# A minibinder against a DsrE family protein from Solidesulfovibrio

## The starting design and its interface

The starting design was a 91-residue minibinder that laid a three-stranded sheet and a neighboring loop against a largely helical site on a DsrE family protein from Solidesulfovibrio. All structures and binding outcomes described here were computed, not measured.

Target sequence: MSHETGLVVVWTTRDREAALKMALPHARKARENGLWQRVILIVWGPSAKMLACDLDLREAVAACRRAGVETFACRESATDYDVAEQFRHYGLTLIDADGFLAGYMKEGWRVLTV

Starting binder sequence: MSIEEYAEELIEFAKEKGYKVIPEESYISSNLVTIAVEKEGFDEKEVEKEKEEFLKKYEKEIKEGKVSEAEMQYKYDEEKKILRVLYYIRK

Computed backbone of the complex, before any changes:
Amino acid sequence: MSHETGLVVVWTTRDREAALKMALPHARKARENGLWQRVILIVWGPSAKMLACDLDLREAVAACRRAGVETFACRESATDYDVAEQFRHYGLTLIDADGFLAGYMKEGWRVLTV
Amino acid sequence: MSIEEYAEELIEFAKEKGYKVIPEESYISSNLVTIAVEKEGFDEKEVEKEKEEFLKKYEKEIKEGKVSEAEMQYKYDEEKKILRVLYYIRK
């Protein structure tokens, strides 16, 4: 059986409603409901600043993790906003987002950017 | 003020209002402090007044450029009957 590709959700928007109503619940449900065998969430750019300081967004990401979404954050973004240690506490793995995303795209993963 | 001094100020503000600090959800870095606190019960009018007091307390610091952001967020957990609050200050 061929290796199946998964879904990468790149969350970058500062739009809090978009994150809470679409991006994060979709990532969670996509994994919970078996729409994708693997779902990856990447917190990248302005969303990192917002996540660090928001009770609802913290809980939404935690819910993604509990559902089995693999969660990551752009190291540069987390460093720029001075939240790298906080994000590790959240269970986010810090990665080089450019190379990380490129690898999944080259393997044929589907990418949703919000 | 140093980030550590802001942290102490936030903690004192929260304790004066009857909150308990949640250390494992609070974080201090070079330019950002986030202090998570909680208490039992919820009176929305009282909490909104606390938020107004908080924002006014740091209004001058923001105008002077000493602080880039200051915010108080709250959420009441109906199931646990716990009011959760997050303060943060970014220099």
């Amino acid at each position: 059986m061929s290796h199946e590709t998964g879904l990468v959700v790149v969350w970058t928007t500062r739009d809090r409603e978009a994150a809470l109503k679409m991006a994060l619940p979709h990532a969670r449900k996509a994994r919970e409901n078996g729409l994708w065998q693997r779902v990856i969430l990447i917190v990248w750019g302005p969303s990192a600043k917002m996540l660090a300081c928001d009770l609802d967004l913290r809980e939404a990401v935690a819910a993604c993790r509990r559902a089995g979404v693999e969660t990551f954050a752009c190291r540069e973004s987390a460093t720029d906003y001075d939240v790298a240690e906080q994000f590790r506490h959240y269970g986010l793995t810090l990665i080089d987002a450019d190379g990380f995303l490129a690898g999944y795209m080259k393997e044929g993963w589907r990418v949703l950017t919000v | 003020m140093s980030i550590e001094e802001y942290a102490e100020e936030l903690i004192e503000f929260a304790k004066e209002k009857g909150y308990k600090v949640i250390p494992e959800e609070s974080y201090i870095s070079s330019n950002l402090v986030t202090i998570a606190v909680e208490k039992e019960g919820f009176d929305e009018k009282e909490v909104e007044k606390e938020k107004e007091e908080f924002l006014k307390k740091y209004e001058k610091e923001i105008k002077e450029g000493k602080v880039s952001e200051a915010e108080m967020q709250y959420k009441y957990d109906e199931e646990k009957k716990i009011l959760r609050v997050l303060y943060y200050i970014r220099k």

Binder Leu32 on the first strand, with Leu86 and Tyr88 on the third, packed against target Cys53, and Leu86 also reached target Leu55 and Arg58. On the second strand, Glu69 and Lys75 formed salt bridges with target Lys49 and Asp56, respectively, while Gln73 hydrogen-bonded to the backbone of target Cys53 and Leu55. Binder Arg90 lay against Lys49 and bonded to the backbone of target Tyr81.

In the binder's loop, Ser29, Ser30 and Asn31 hydrogen-bonded to target Asp82, Tyr27 rested on target Gln86, and the backbone of Glu25 bonded to target Arg58. Each round tested one replacement in the binder against the running best, initially this design.

## The loop at Asp82 and the first two strands

In round 1, after the loop replacement S30D, the binder was predicted to match the running best in affinity. Ser30 had bonded to target Asp82 through its backbone, and aspartate kept that bond. The new negative charge lay close to Asp82 at no apparent cost, and the starting design remained the running best.

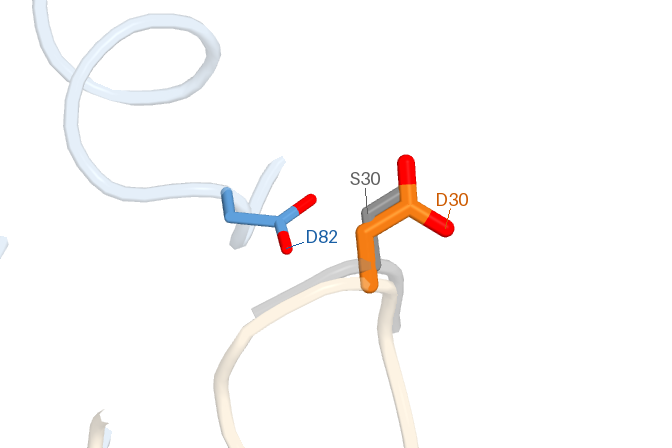
S30D near target Asp82, with the old side chain in gray, the new one in orange and the target's residues in blue. Throughout, dashed lines are the polar contacts of just the one model drawn; a bond that most other predictions lack is treated as absent in the text.

In round 2, S30A appeared inconsequential for predicted binding. Alanine also preserved the backbone bond to target Asp82, and binder Gln73 gained packing against target Leu55. The serine hydroxyl thus seemed dispensable, as would be expected for a contact made by the main chain. Ser30 was retained.

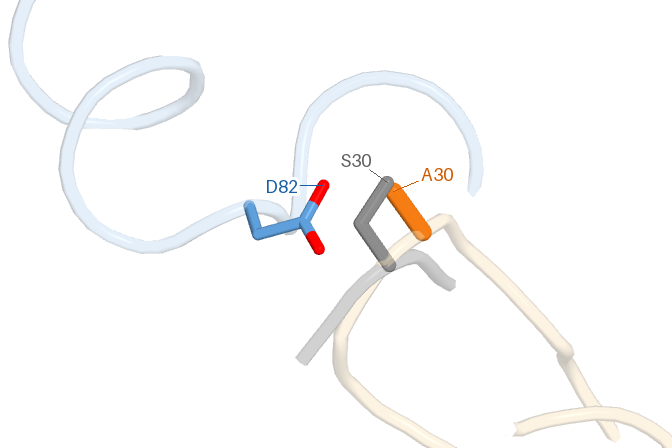
S30A beside target Asp82.

Round 3 tested K75L on the second strand, and the computed consequence was weakened binding. Lys75 had formed a salt bridge with target Asp56, whereas leucine only grazed target Leu55, Asp56 and Glu59. A new hydrogen bond from binder Tyr27 to target His89 did not compensate. This acidic stretch probably suited a positive charge better than a hydrocarbon, and Lys75 stayed.

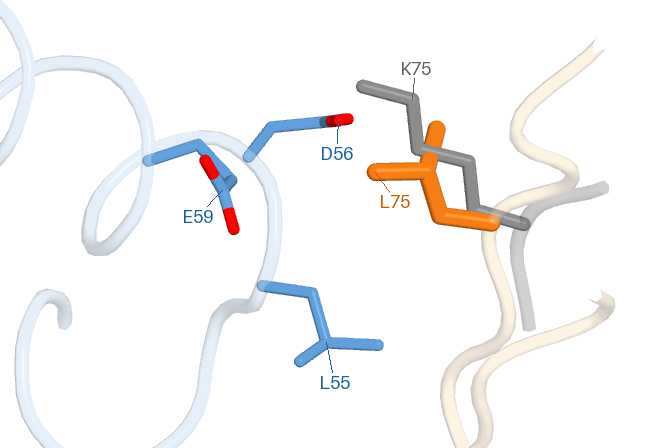
K75L with target Leu55, Asp56 and Glu59.

In round 4, the modelled effect of L32K, on the first strand, was strongly detrimental. Leu32 had packed against target Cys53, and with lysine the binder could no longer be placed reliably on the target. Burying a charged group is costly, which may explain why a position covering a fairly nonpolar cysteine did not accept lysine. The replacement was discarded.

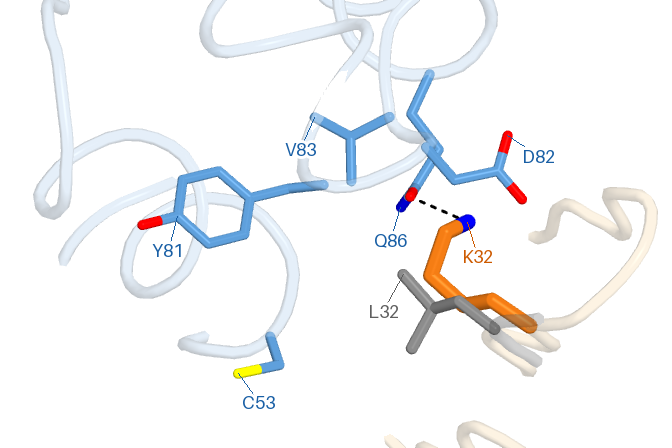
L32K with target Cys53, Tyr81, Asp82, Val83 and Gln86.

In round 5, T34L, on the same strand, was predicted to bind less well than the running best. Thr34 had only brushed target Ala52, Cys53, Arg58 and Gln86. Leucine packed on Cys53, but binder Leu32 lost its own contact there, Leu86 came away from target Arg58, and Ser29 lost its bond to the Asp82 backbone. The larger side chain seemed to displace existing contacts, and Thr34 was kept.

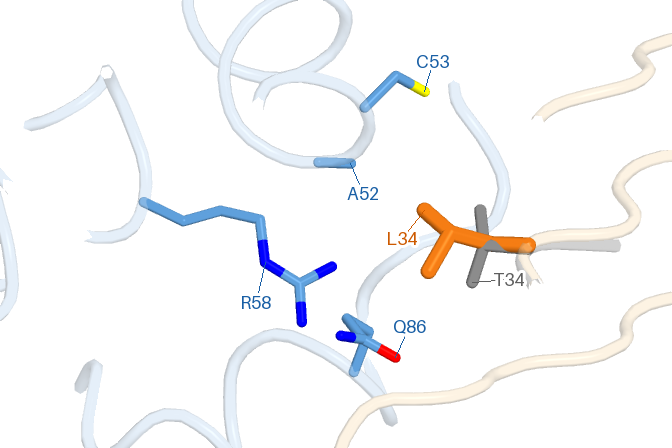
T34L among target Ala52, Cys53, Arg58 and Gln86.

## The third strand and the loop near His89

In round 6, adding R90P near the end of the third strand was expected to make binding much weaker. Arg90 had packed against target Lys49, despite their like charges, and bonded to the backbone of target Tyr81. The proline variant had no dependable bound arrangement. Proline lacks an amide hydrogen and restricts the backbone, so it may have distorted the strand. It was not adopted.

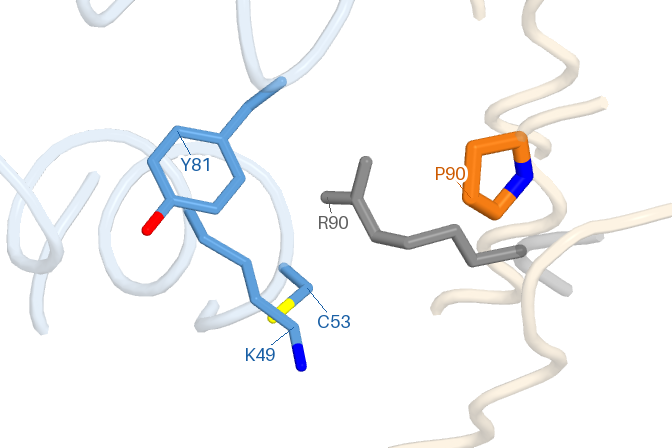
R90P near target Lys49, Cys53 and Tyr81.

After the loop replacement E24W in round 7, the binder showed a predicted loss in affinity. Glu24 had made no persistent contact with the target, while Trp24 formed a backbone hydrogen bond to target His89. The contacts did not explain the loss, although they showed that an added bond need not improve a design. Glu24 remained.

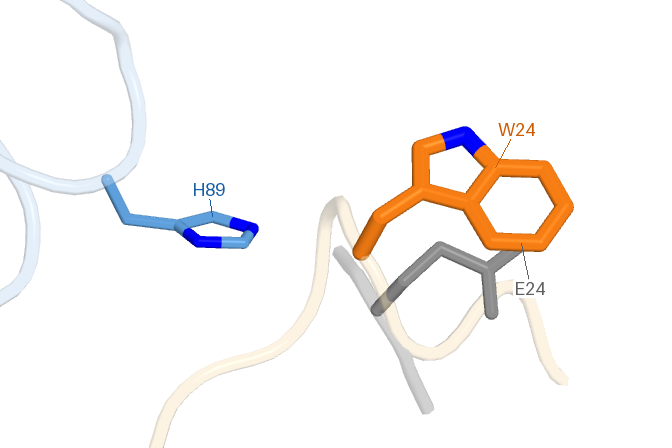
E24W beside target His89.

In round 8, Y88K on the third strand appeared highly detrimental to modelled binding. Tyr88 had covered target Cys53 with its ring, and the lysine variant did not settle into a credible complex. Lysine removed that broad surface and introduced a positive charge in the vicinity of target Lys49, either of which could have contributed. The starting design was still the running best.

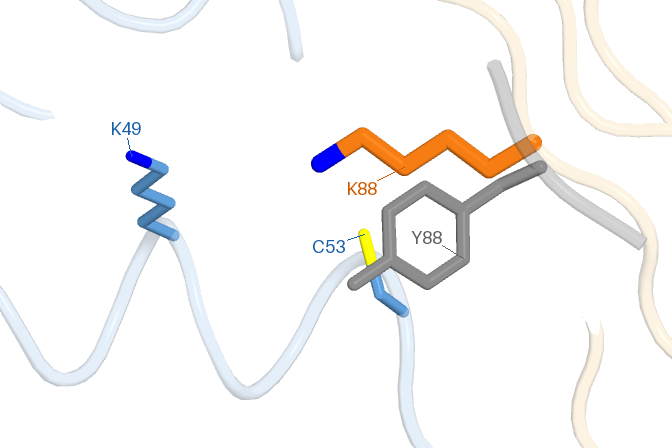
Y88K with target Lys49 and Cys53.

Round 9 tested R90N, and the predicted consequence was strengthened binding. Asparagine gave up arginine's bond to the target Tyr81 backbone and made only glancing contact with target Lys49, but it removed the close approach of like charges. Elsewhere, binder Thr34 gained a hydrogen bond to target Arg58. Relief of repulsion, with a small residue compatible with the strand, was a plausible explanation. The R90N design became the running best.

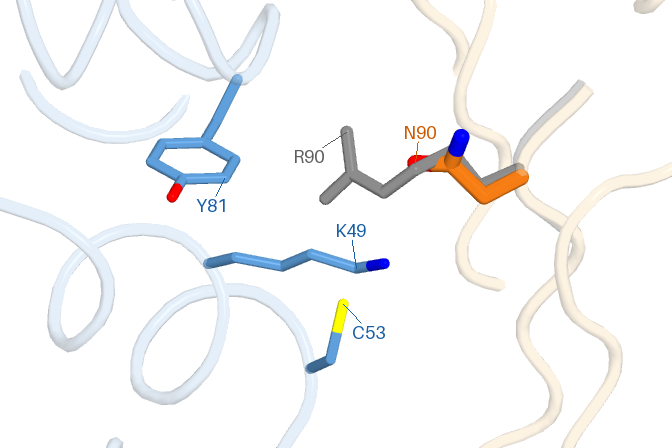
R90N with target Lys49, Cys53 and Tyr81.

In round 10, the computed effect of Y88S on binding was unfavorable. Serine still packed against target Cys53, as tyrosine had, but offered far less surface. Together with the lysine result, this suggested that the position benefited from a large, uncharged side chain, and that merely reaching Cys53 was insufficient. Serine was not carried forward.

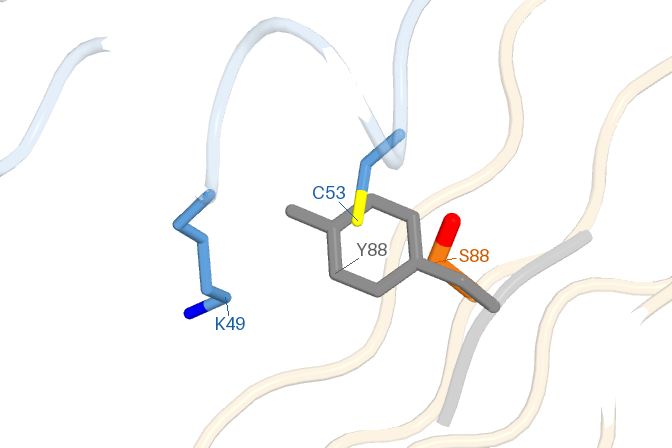
Y88S near target Lys49 and Cys53.

## Polar contacts with Lys49 and Asp82

In round 11, E69A on the second strand was predicted to lose to the running best by a wide margin. Glu69 had formed a salt bridge with target Lys49, and with alanine no convincing placement of the binder emerged. The charge pair probably helped to fix this side of the sheet on the target, so that a methyl group was a poor substitute. Glu69 was retained.

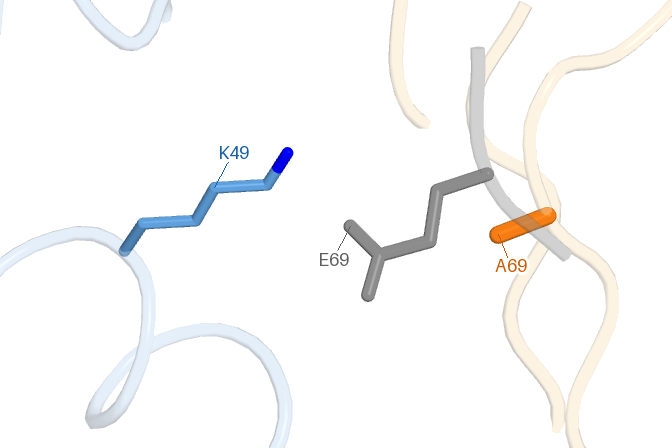
E69A opposite target Lys49.

In round 12, adding S29D to the loop was expected to weaken binding greatly. Ser29 had packed on target Asp82 and bonded to its backbone, whereas aspartate only skimmed target Asp82, Val83 and Glu85. Binder Ser30 and Asn31 also lost their backbone bonds to Asp82. A negative charge facing these acidic residues probably pushed the loop away, unlike the same charge at position 30. The replacement was dropped.

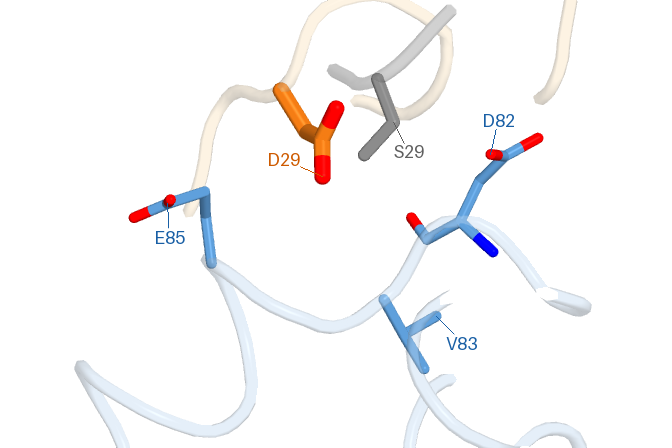
S29D with target Asp82, Val83 and Glu85.

## The sheet across Lys49 to Arg58

After Y88W in round 13, the binder showed a predicted gain in affinity over the running best. Tryptophan packed against target Cys53 just as tyrosine had, so the gain came with no new partner for this residue. The larger indole ring probably covered the same patch more fully, consistent with the poorer results for serine and lysine. The design carrying R90N and Y88W became the running best.

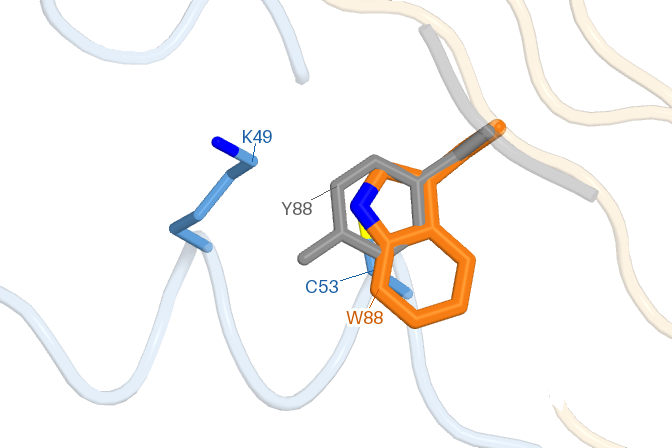
Y88W with target Lys49 and Cys53.

In round 14, E69A, now tested alongside Trp88, appeared detrimental to predicted binding. The salt bridge with target Lys49 disappeared, and alanine made no lasting contact. Binder Gln73 exchanged its bond to target Asp54 for one to the Cys53 backbone, to which Trp88 also bonded. The loss was smaller than in round 11, perhaps because tryptophan helped to hold the complex together, but Glu69 was again kept.

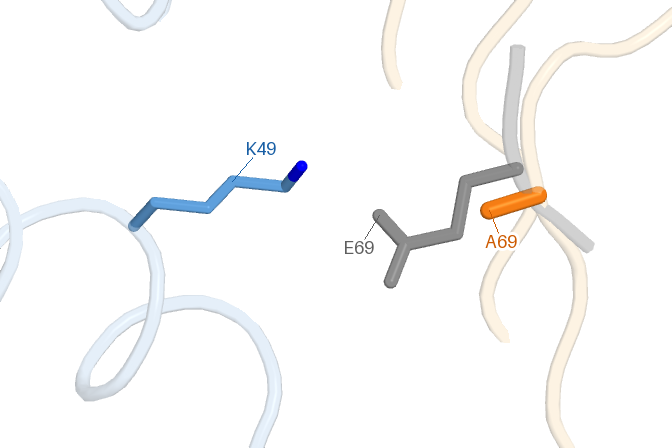
E69A near target Lys49 in the Trp88 design.

Round 15 tested L86M on the third strand, and the modelled consequence was severely weakened binding. Leu86 had packed against target Cys53, Asp54, Leu55 and Arg58, while methionine retained only Leu55 and Arg58. Both side chains are hydrophobic, so shape was the likely distinction: branched leucine seemed to fill a space that the linear, flexible methionine did not. Leu86 stayed.

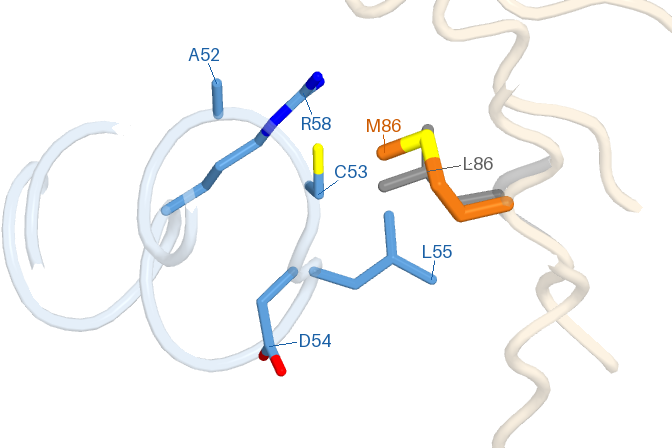
L86M among target Ala52, Cys53, Asp54, Leu55 and Arg58.

In round 16, the predicted effect of K75F was strongly detrimental. Lys75 had both packed against target Asp56 and paired with its charge, whereas phenylalanine scarcely reached it. Binder Glu25 gained a salt bridge with target Arg58, but Ser29 lost its packing on target Asp82. As with leucine, a nonpolar group apparently could not replace the charge pair, and the running best was unchanged.

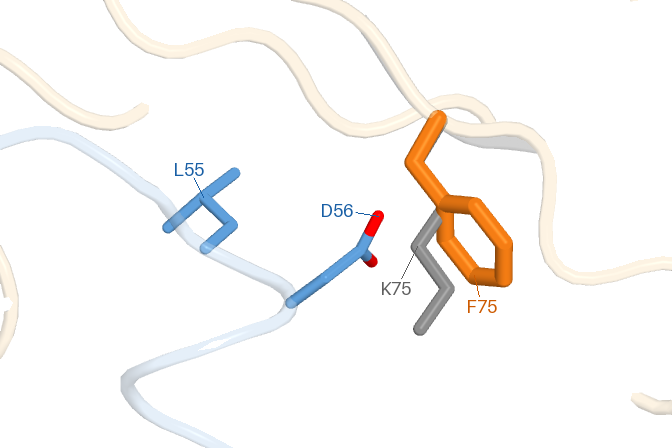
K75F beside target Leu55 and Asp56.

In round 17, L32P was predicted to fall far behind the running best. Leu32 had packed on target Cys53, and the proline variant yielded no trustworthy binding arrangement. Proline may have both disturbed the first strand and left Cys53 less well covered. With the lysine result, this pointed to a need for a nonpolar residue suited to a strand, and Leu32 was kept.

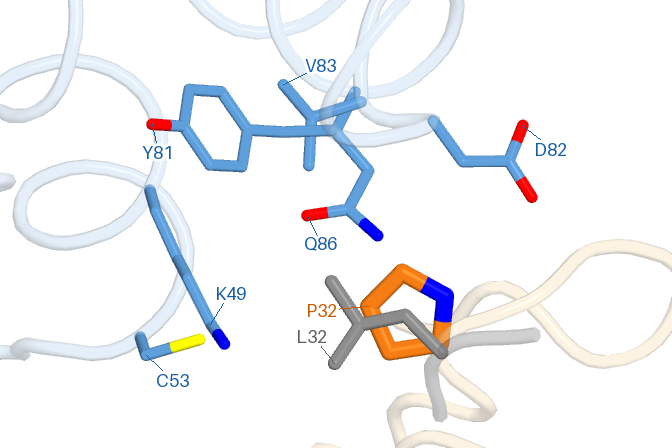
L32P with target Lys49, Cys53, Tyr81, Asp82, Val83 and Gln86.

## The margins at Lys49 and Asp82

In round 18, adding N90H was expected to make binding weaker. In the running best, Asn90 now hydrogen-bonded to target Lys49, and histidine kept that bond while also packing against the lysine. The contacts alone did not account for the loss. Since arginine had also packed there and fared worse than asparagine, the position may have preferred a smaller polar group. Asn90 was retained.

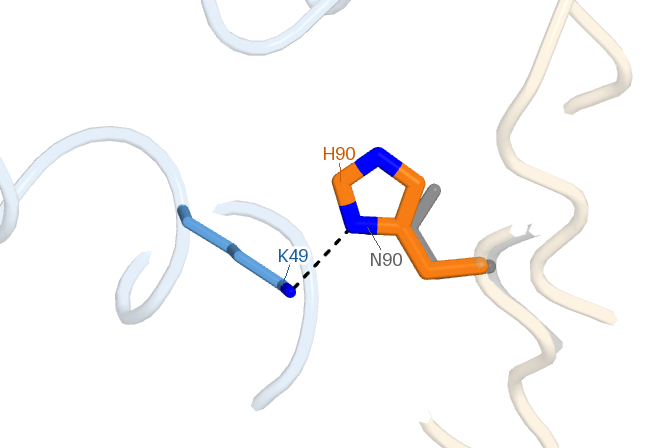
N90H beside target Lys49.

After S30K in round 19, the binder showed computed parity in affinity with the running best. Lysine kept the backbone bond to target Asp82 and formed no salt bridge with it. Acidic, basic and small nonpolar replacements had all behaved like serine, suggesting that this position contributed mainly through its backbone. Ser30 was left in place.

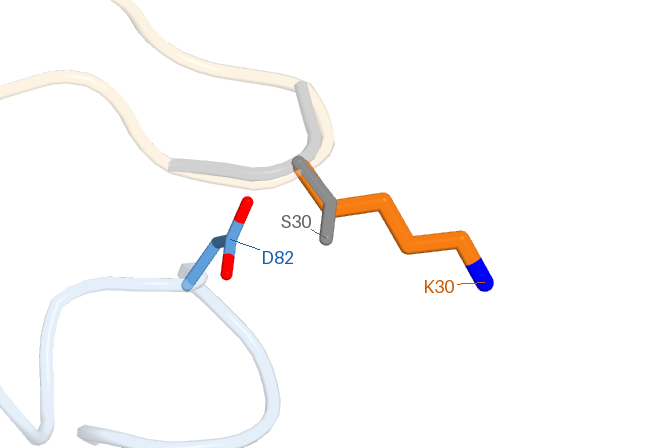
S30K near target Asp82.

## The final design

The best design overall carried R90N and Y88W. It was predicted to bind far better than the starting design, and its interface was modelled with confidence.

Final binder sequence: MSIEEYAEELIEFAKEKGYKVIPEESYISSNLVTIAVEKEGFDEKEVEKEKEEFLKKYEKEIKEGKVSEAEMQYKYDEEKKILRVLYWINK

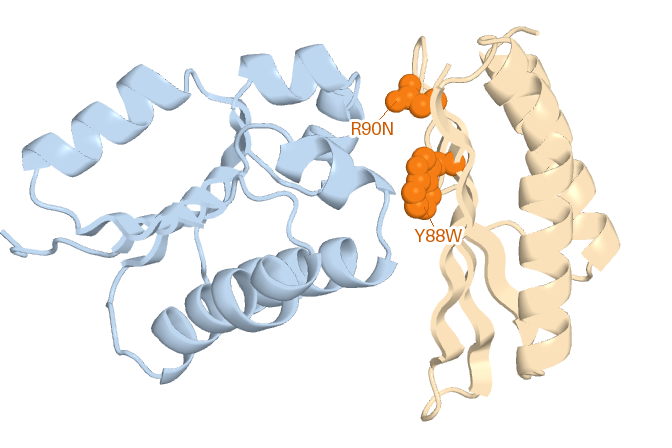
The final complex, with the target in pale blue, the binder in pale orange and the side chains that differ from the start as orange spheres.

## What the target wants from a binder

The predictions favored a closely fitted nonpolar cover over target Cys53, made of leucine at binder positions 32 and 86 and a large aromatic residue at 88, where tryptophan did best. They disfavored lysine or proline at 32, methionine at 86, and serine or lysine at 88. At adjacent position 34, threonine, which bonded to target Arg58 in the final model, was preferred to the bulkier leucine.

Around this center, the predictions favored complementary charges: glutamate at binder position 69 for target Lys49, and lysine at 75 for target Asp56, with nonpolar replacements faring worse at both. Position 90, also beside Lys49, was best served by small, neutral, polar asparagine rather than arginine, histidine or proline.

At target Asp82, they favored a loop held close by hydrogen bonds, with serine rather than aspartate at binder position 29, while position 30 accepted every side chain tried. Tryptophan was disfavored farther out, at 24. Binder Glu25, Tyr27, Asn31, Gln73 and Arg84 also touched the target in the final model, but were never varied, so their preferences remained untested.